# Side-chain substitutions in a minibinder against FlgN

The target is the flagellar protein FlgN from Nitrospinaceae, or possibly one domain of it. The site is a helical surface on which hydrophobic residues, including L48, L55, L95 and I99, lie among polar and charged ones. A 94-residue minibinder meets it through helix 2, helix 3 and the loop between them.

Target sequence: MPQTPPVITRMLECLKQQKQCYVNLLKVAKRQKKAIDEQNDQDLLKALQEKNPHLQTLQALDEEMQSALQSLSETDRTLMIEKGKALKDQVAQALAELIAVEDACAKILKDKKEDTFEQMKVFQEHQKGLKGYGDSGGKPSRFSREG

Starting binder: DEEEEEEEEEEEIIEELEKRFLERETIEIVFDVEFEEALEDIKKAKMSAFKKIILKFLQLLILVFPYDGNGDDPFDKLKERVDKIIEEFEDDPQ

Co-folded model of the target and the binder:
Amino acid sequence: MPQTPPVITRMLECLKQQKQCYVNLLKVAKRQKKAIDEQNDQDLLKALQEKNPHLQTLQALDEEMQSALQSLSETDRTLMIEKGKALKDQVAQALAELIAVEDACAKILKDKKEDTFEQMKVFQEHQKGLKGYGDSGGKPSRFSREG
Amino acid sequence: DEEEEEEEEEEEIIEELEKRFLERETIEIVFDVEFEEALEDIKKAKMSAFKKIILKFLQLLILVFPYDGNGDDPFDKLKERVDKIIEEFEDDPQ
């Protein structure tokens, strides 16, 4: 007589795979941060590409969890809560660590973008003062090509 | 408005920028958009996909595990963090 219904075993395995994906993504995010700190664009591209298989796995795990939820009875839900509590917390902790590193990377990149923008603003004002004015009405700037 | 907050630092910023620029003459500070713009687009796409996947995952977890609002549970802290990510995602279309 099995103590764990198949749907619950399936959901627990899904959570274990979620946790492993977050651990793997954390390793990639740390390499991403190192590449950003070292201004190594090639290593940054490589780190970004390494995320792809893990993101695809996470998307598939979301679909699998959604499917399992559609067949979860209230009795099975009560058992899942008890059996999965520790794993749920472990997954949440692993994801929180990943988010913290990704946020750090985003802040570094935002600060660098703002620094570069200020450098261009100062540089452009020096060039305007030397060049004099020509009519430039209607010319689009590369700075304004956001989507 | 960030420009108002930075006015009194502007002269210091200008001096620092001139120093960096002179010391890094070969740095591609002026728009090399080929590779760096592609990297920024790739980073944004990955982060957007990540945020959507995490949001769906958290929504599914809430349907299974009770959200008791204790504040000490790692899951409760994570939900609060994800809600902030959703707000940042919607406020930053880039």

All structures and binding effects here are computed, and would need to be confirmed by experiment. Each round makes substitutions in the parent, the best binder up to that point, and is compared with it.

## Helix 2, the loop and helix 3

In round 1, E6R + F65L scores far below the parent, which is retained. Binder E6 has no stable target contact, whereas F65 rests against target M80, I81, G84 and K88. The smaller leucine may fill this patch poorly, but the variant cannot be placed reliably, and neither substitution is tested alone.

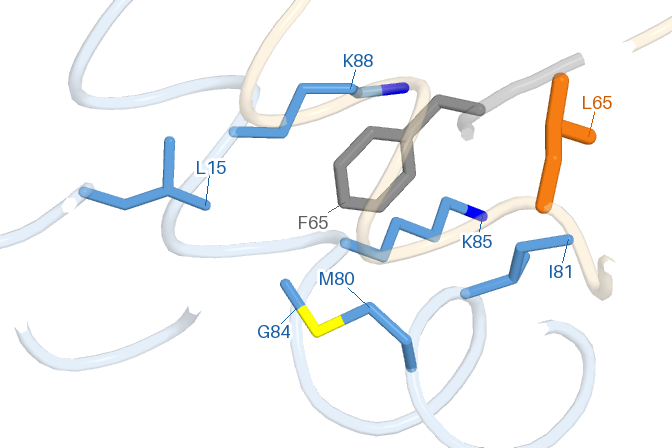
F65L, overlaid on the parent's pose, near target M80, I81, G84 and K88, with the old side chain gray, the new one orange and target residues blue. In every panel, a dashed line is a polar contact in that particular model; the text counts only contacts that most of the models share.

Round 2 introduces E36D + K56R, which is computed to be strongly unfavorable and is discarded. Binder E36 lies near the like-charged target D41, while K56 forms a salt bridge with target E63 and a hydrogen bond to Q66. Both substitutions conserve charge, so altered reach or shape may matter, although the variant's binding mode is unresolved.

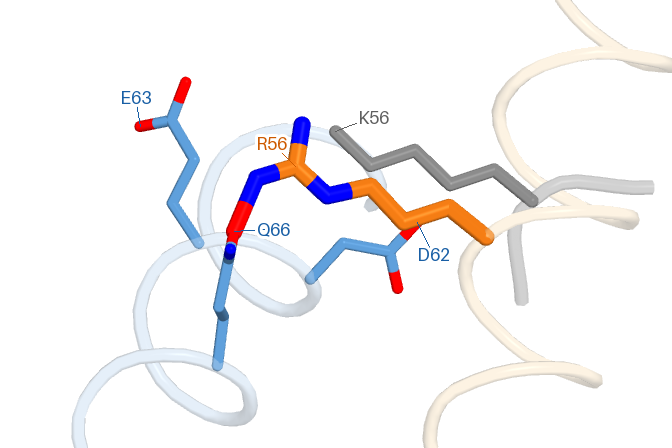
K56R beside target D62, E63 and Q66.

The F31Y + L60M variant of round 3 is inferior by the score and is dropped. Binder F31 makes no consistent contact, and L60 lies against target D62, M65, Q66 and L69. With no dependable model of the new complex, the contacts do not explain the decline.

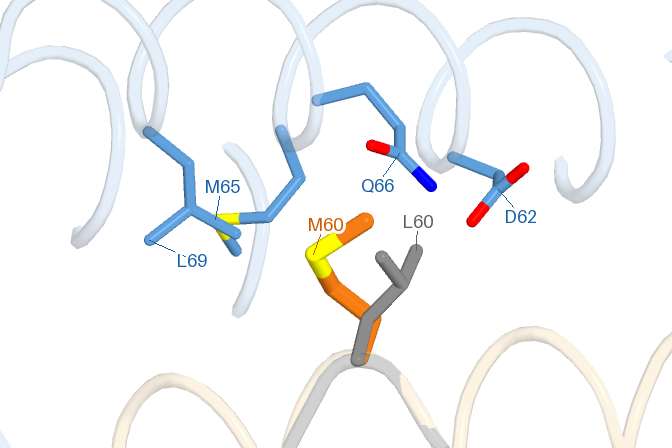
L60M with target D62, M65, Q66 and L69.

In round 4, E6Y + M47F is much less likely to bind, by the model, so the parent stays. Binder E6 is outside the interface, and M47 touches target E102. A rigid aromatic ring may fit there less easily than flexible methionine, but the variant's placement is uncertain and E6Y could also contribute.

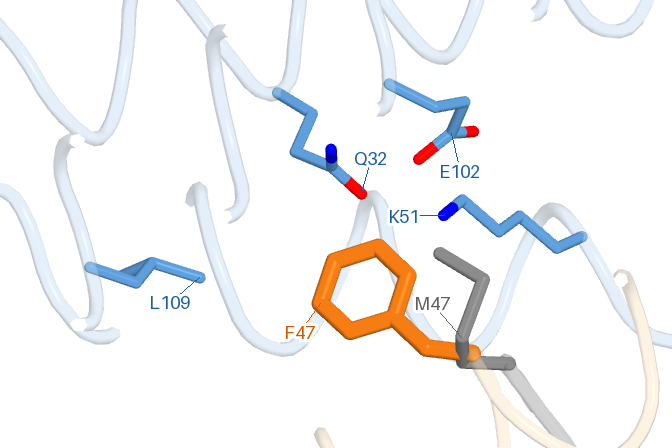
M47F near target Q32, K51, E102 and L109.

Round 5, D73W + L78I, scores far below the parent and is rejected. Tryptophan cannot make the salt bridge from binder D73 to target K88, though it removes a like-charge pairing with target D89. Isoleucine changes the branching of a side chain seated against target A92, L95 and A96. Either could be responsible, as no clear binding geometry emerges.

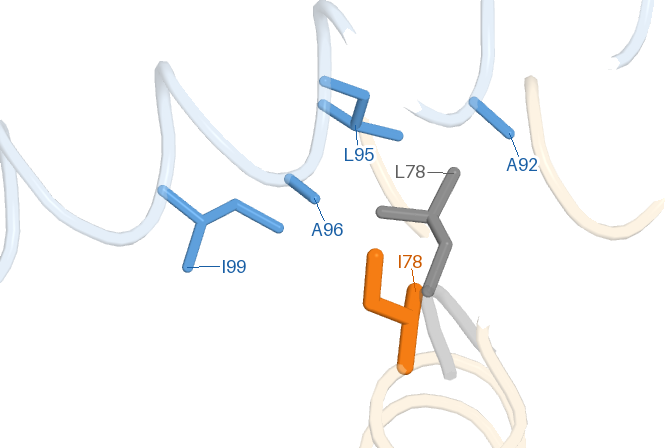
L78I facing target A92, L95, A96 and I99.

## The central face of helix 2

With K46Q in round 6, the binder is predicted to bind more tightly and becomes the parent. The lysine touches target L48 and hydrogen-bonds to N52. Glutamine keeps both interactions, adds hydrogen bonds to target K51 and the L48 backbone, and reaches L55. A neutral amide both donates and accepts hydrogen bonds, which probably suits a position beside a target lysine better than another positive charge.

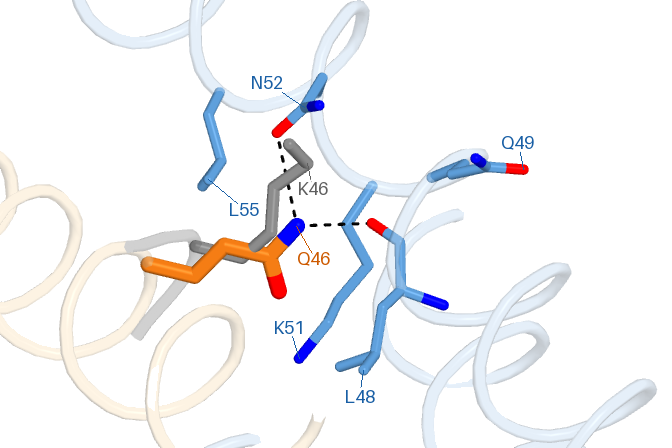
K46Q among target L48, K51, N52 and L55.

Round 7 brings I29M + F50V, which is far inferior by the score and is not kept. Binder I29 contacts target M120 and F123, and F50 covers target L55, L95, L98 and I99. Valine probably leaves much of that hydrophobic patch unfilled, but the new complex is poorly defined and I29M may share the cost.

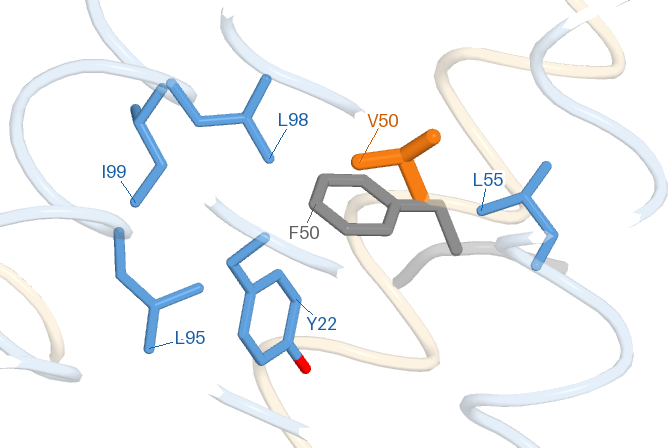
F50V with target Y22, L55, L95, L98 and I99.

In round 8, K43Q + L60H scores above the parent and replaces it. In that parent, binder K43 forms a salt bridge with target E102 but also sits near the positive K51. Glutamine gives up both charge interactions, hydrogen-bonds to target Q32 and stays against L48 and L109.

Binder H60 keeps the leucine's contacts with target D62, M65, Q66 and L69, a partly polar setting that plausibly suits histidine. Elsewhere, binder K56 gains a salt bridge to target E63, and Q46 loses its hydrogen bond to target K51. The gain cannot be assigned to either substitution alone.

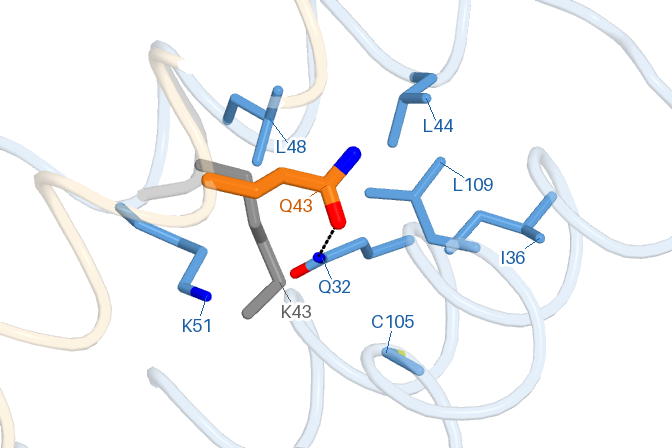
K43Q near target Q32, L48, K51 and L109.

The I53A + P66V pair of round 9 is computed to be highly unfavorable and is set aside. Binder I53 lies against target L55, L58 and Q59, and loop residue P66 touches target I81. Alanine removes hydrophobic bulk and valine relaxes a backbone constraint. Both are plausible costs, but the model cannot settle on a bound arrangement.

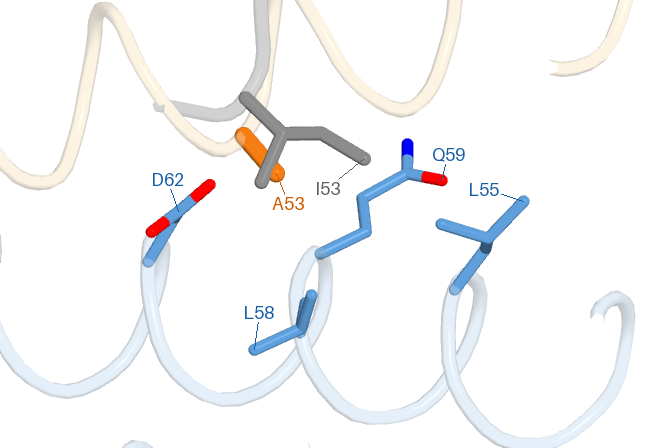
I53A opposite target L55, L58, Q59 and D62.

## The flanks of the interface and the binder's tail

In round 10, E88I scores level with the parent, which is retained. Neither side chain holds a stable target contact, consistent with the lack of effect. The salt bridge from binder R81 to target D103 disappears without evident cost.

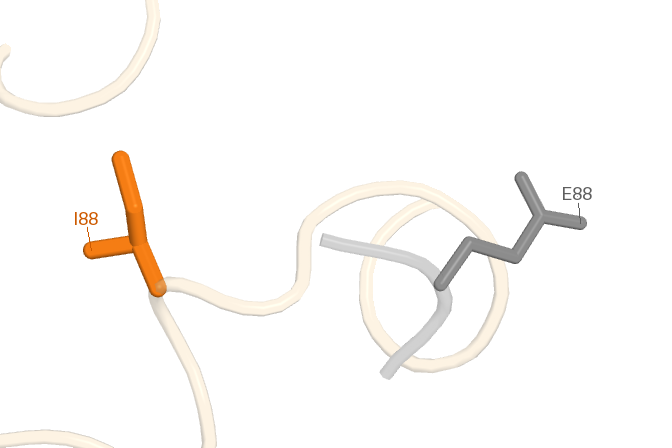
E88I, with the old binder overlaid on the new pose and no target residue close enough to draw.

Round 11 tests L39H + L63W, which is predicted to bind more weakly and is dropped. Binder L39 contacts target D41, L44 and L45, but histidine keeps only L44, and binder Q43 loses its hydrogen bond to target Q32. W63 preserves a backbone hydrogen bond to target R77 and adds contact with L69. Poorer hydrophobic packing at position 39 is a likely cause, though it is not isolated.

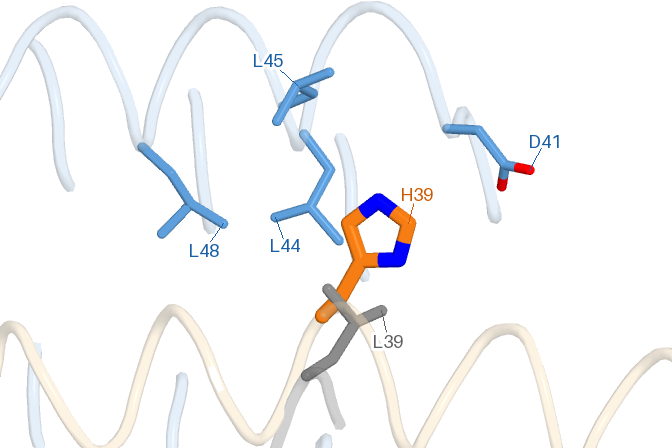
L39H beside target D41, L44, L45 and L48.

L63A, in round 12, leaves the score essentially unchanged and is not adopted. Alanine keeps the backbone hydrogen bond to target R77 and touches L69, while binder H60 gains a hydrogen bond to target Q66. That backbone bond persists with leucine, tryptophan and alanine, suggesting that this position needs no large side chain.

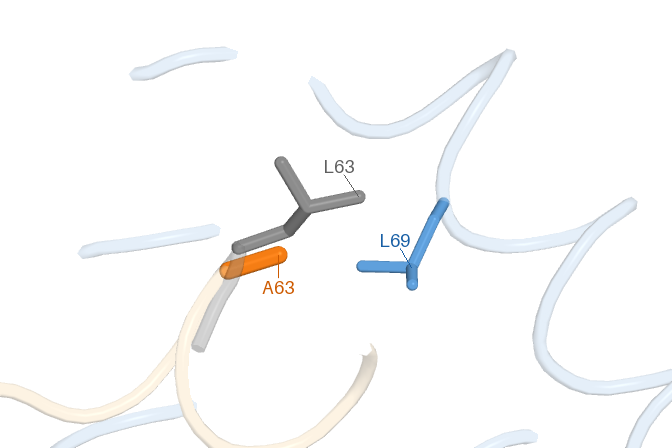
L63A next to target L69.

Round 13, D92T, is about as likely to bind as the parent, by the model, and the parent stays. Binder position 92 has no persistent target contact before or after. The distant salt bridge from binder K56 to target E63 is lost, apparently harmlessly.

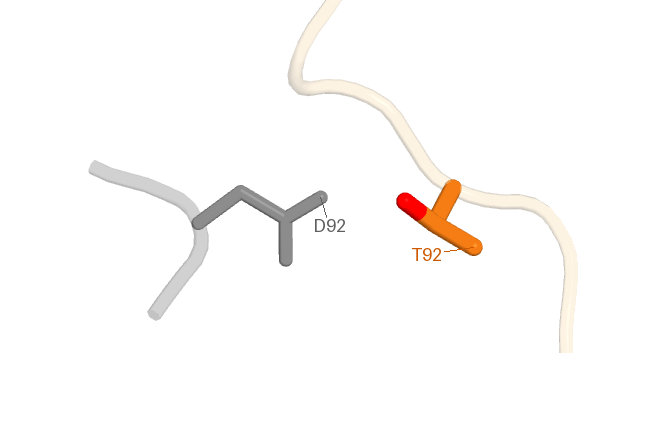
D92T, with the old binder superposed on the new pose and no target residue within drawing range.

In round 14, V64I + P93Y is computed to be neutral and is not carried forward. Binder V64 touches target M80 and hydrogen-bonds through the backbone to R77. Isoleucine loses that bond but adds target M11 and L69, while binder F65 loses contact with M80, so gains and losses may cancel. Position 93 stays out of the interface.

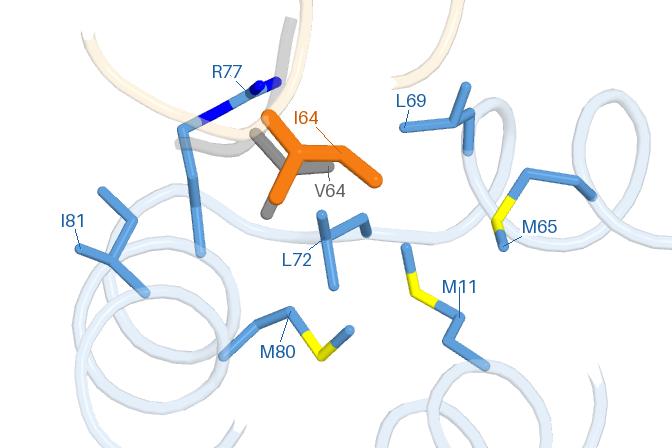
V64I among target M11, L69, R77 and M80.

P93Y alone, in round 15, also scores on a par with the parent, which remains. Neither proline nor tyrosine engages the target consistently. Contacts from binder K56 to target E63 and from binder R81 to target I99 lapse with little effect. This result suggests that V64I is close to neutral too.

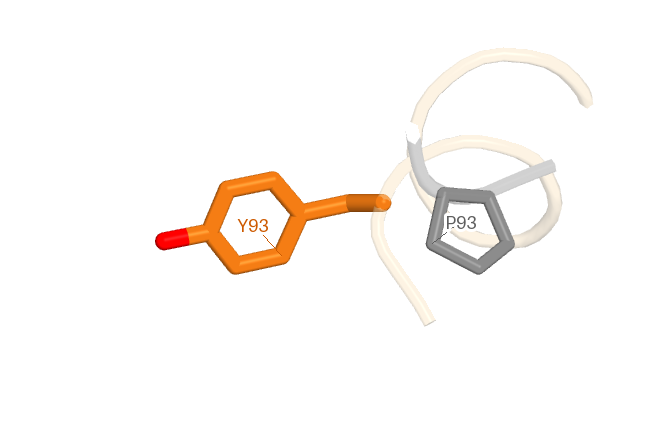
P93Y, with the old binder laid over the new pose and no target residue near enough to show.

## The surface around target Q18 and Y22

In round 16, F57A + I62D is superior by the score and becomes the parent. Binder F57 lies against target Q18, Y22, V91 and L95, whereas alanine only grazes target Q18, Y22 and D62. Binder position 62 has no stable contact as isoleucine or aspartate.

Elsewhere, binder I54 gains target Y22, L63 regains target L69, and Q46 recovers its hydrogen bond to target K51, while F50 loses target L95 and I99. Removing the ring may let helix 2 settle differently, and aspartate may suit an exposed position. The contacts do not establish which matters.

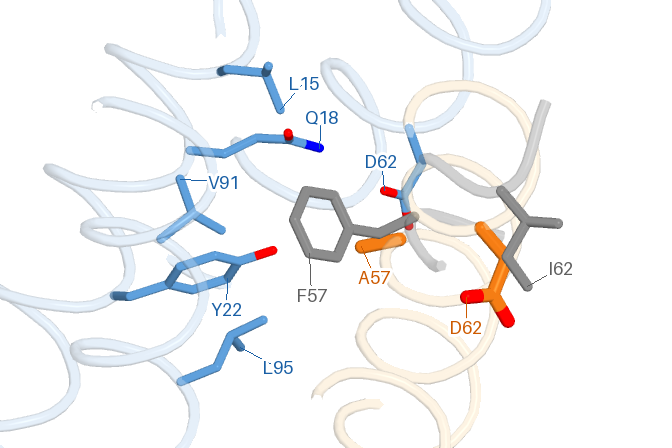
F57A and I62D, shown with target Q18, Y22, D62, V91 and L95.

## The resulting interface

The best design overall carries K43Q + K46Q + F57A + L60H + I62D. It scores far above the starting binder, and its interface is predicted with confidence.

Final binder: DEEEEEEEEEEEIIEELEKRFLERETIEIVFDVEFEEALEDIQKAQMSAFKKIILKALQHLDLVFPYDGNGDDPFDKLKERVDKIIEEFEDDPQ

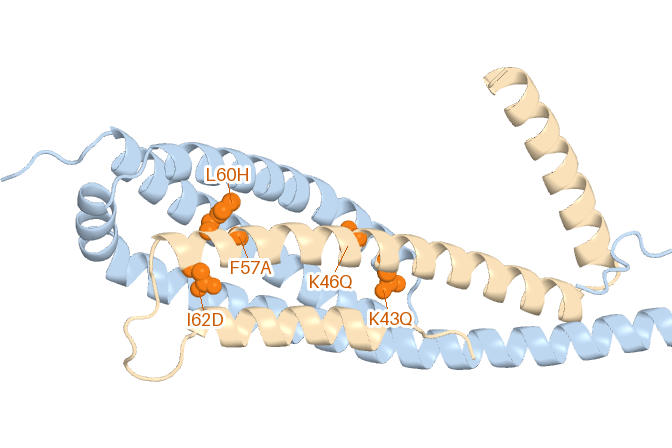
The whole final complex, with the target pale blue, the binder pale orange and side chains that differ from the start as orange spheres.

The predictions favor neutral amides near target K51. The clearest evidence is for binder Q46, which hydrogen-bonds to target K51, N52 and the L48 backbone. Binder Q43 against target L48 and L109, H60 in the partly polar patch around target Q66, and the combination of binder A57 and D62 are supported only through paired substitutions.

The predictions also favor keeping the hydrophobic contacts: binder L39 on target L45, F50 and I53 around target L55, L98 and L58, F65 against target I81 and G84, and L78 on target A96 and I99. Variants that shrink, reshape or add polarity to these side chains score lower, always alongside a second substitution, so such changes are best avoided. Bulk is not needed everywhere, since positions 57 and 63 accept alanine, and the substitutions tried at positions 88, 92 and 93 offer no predicted gain.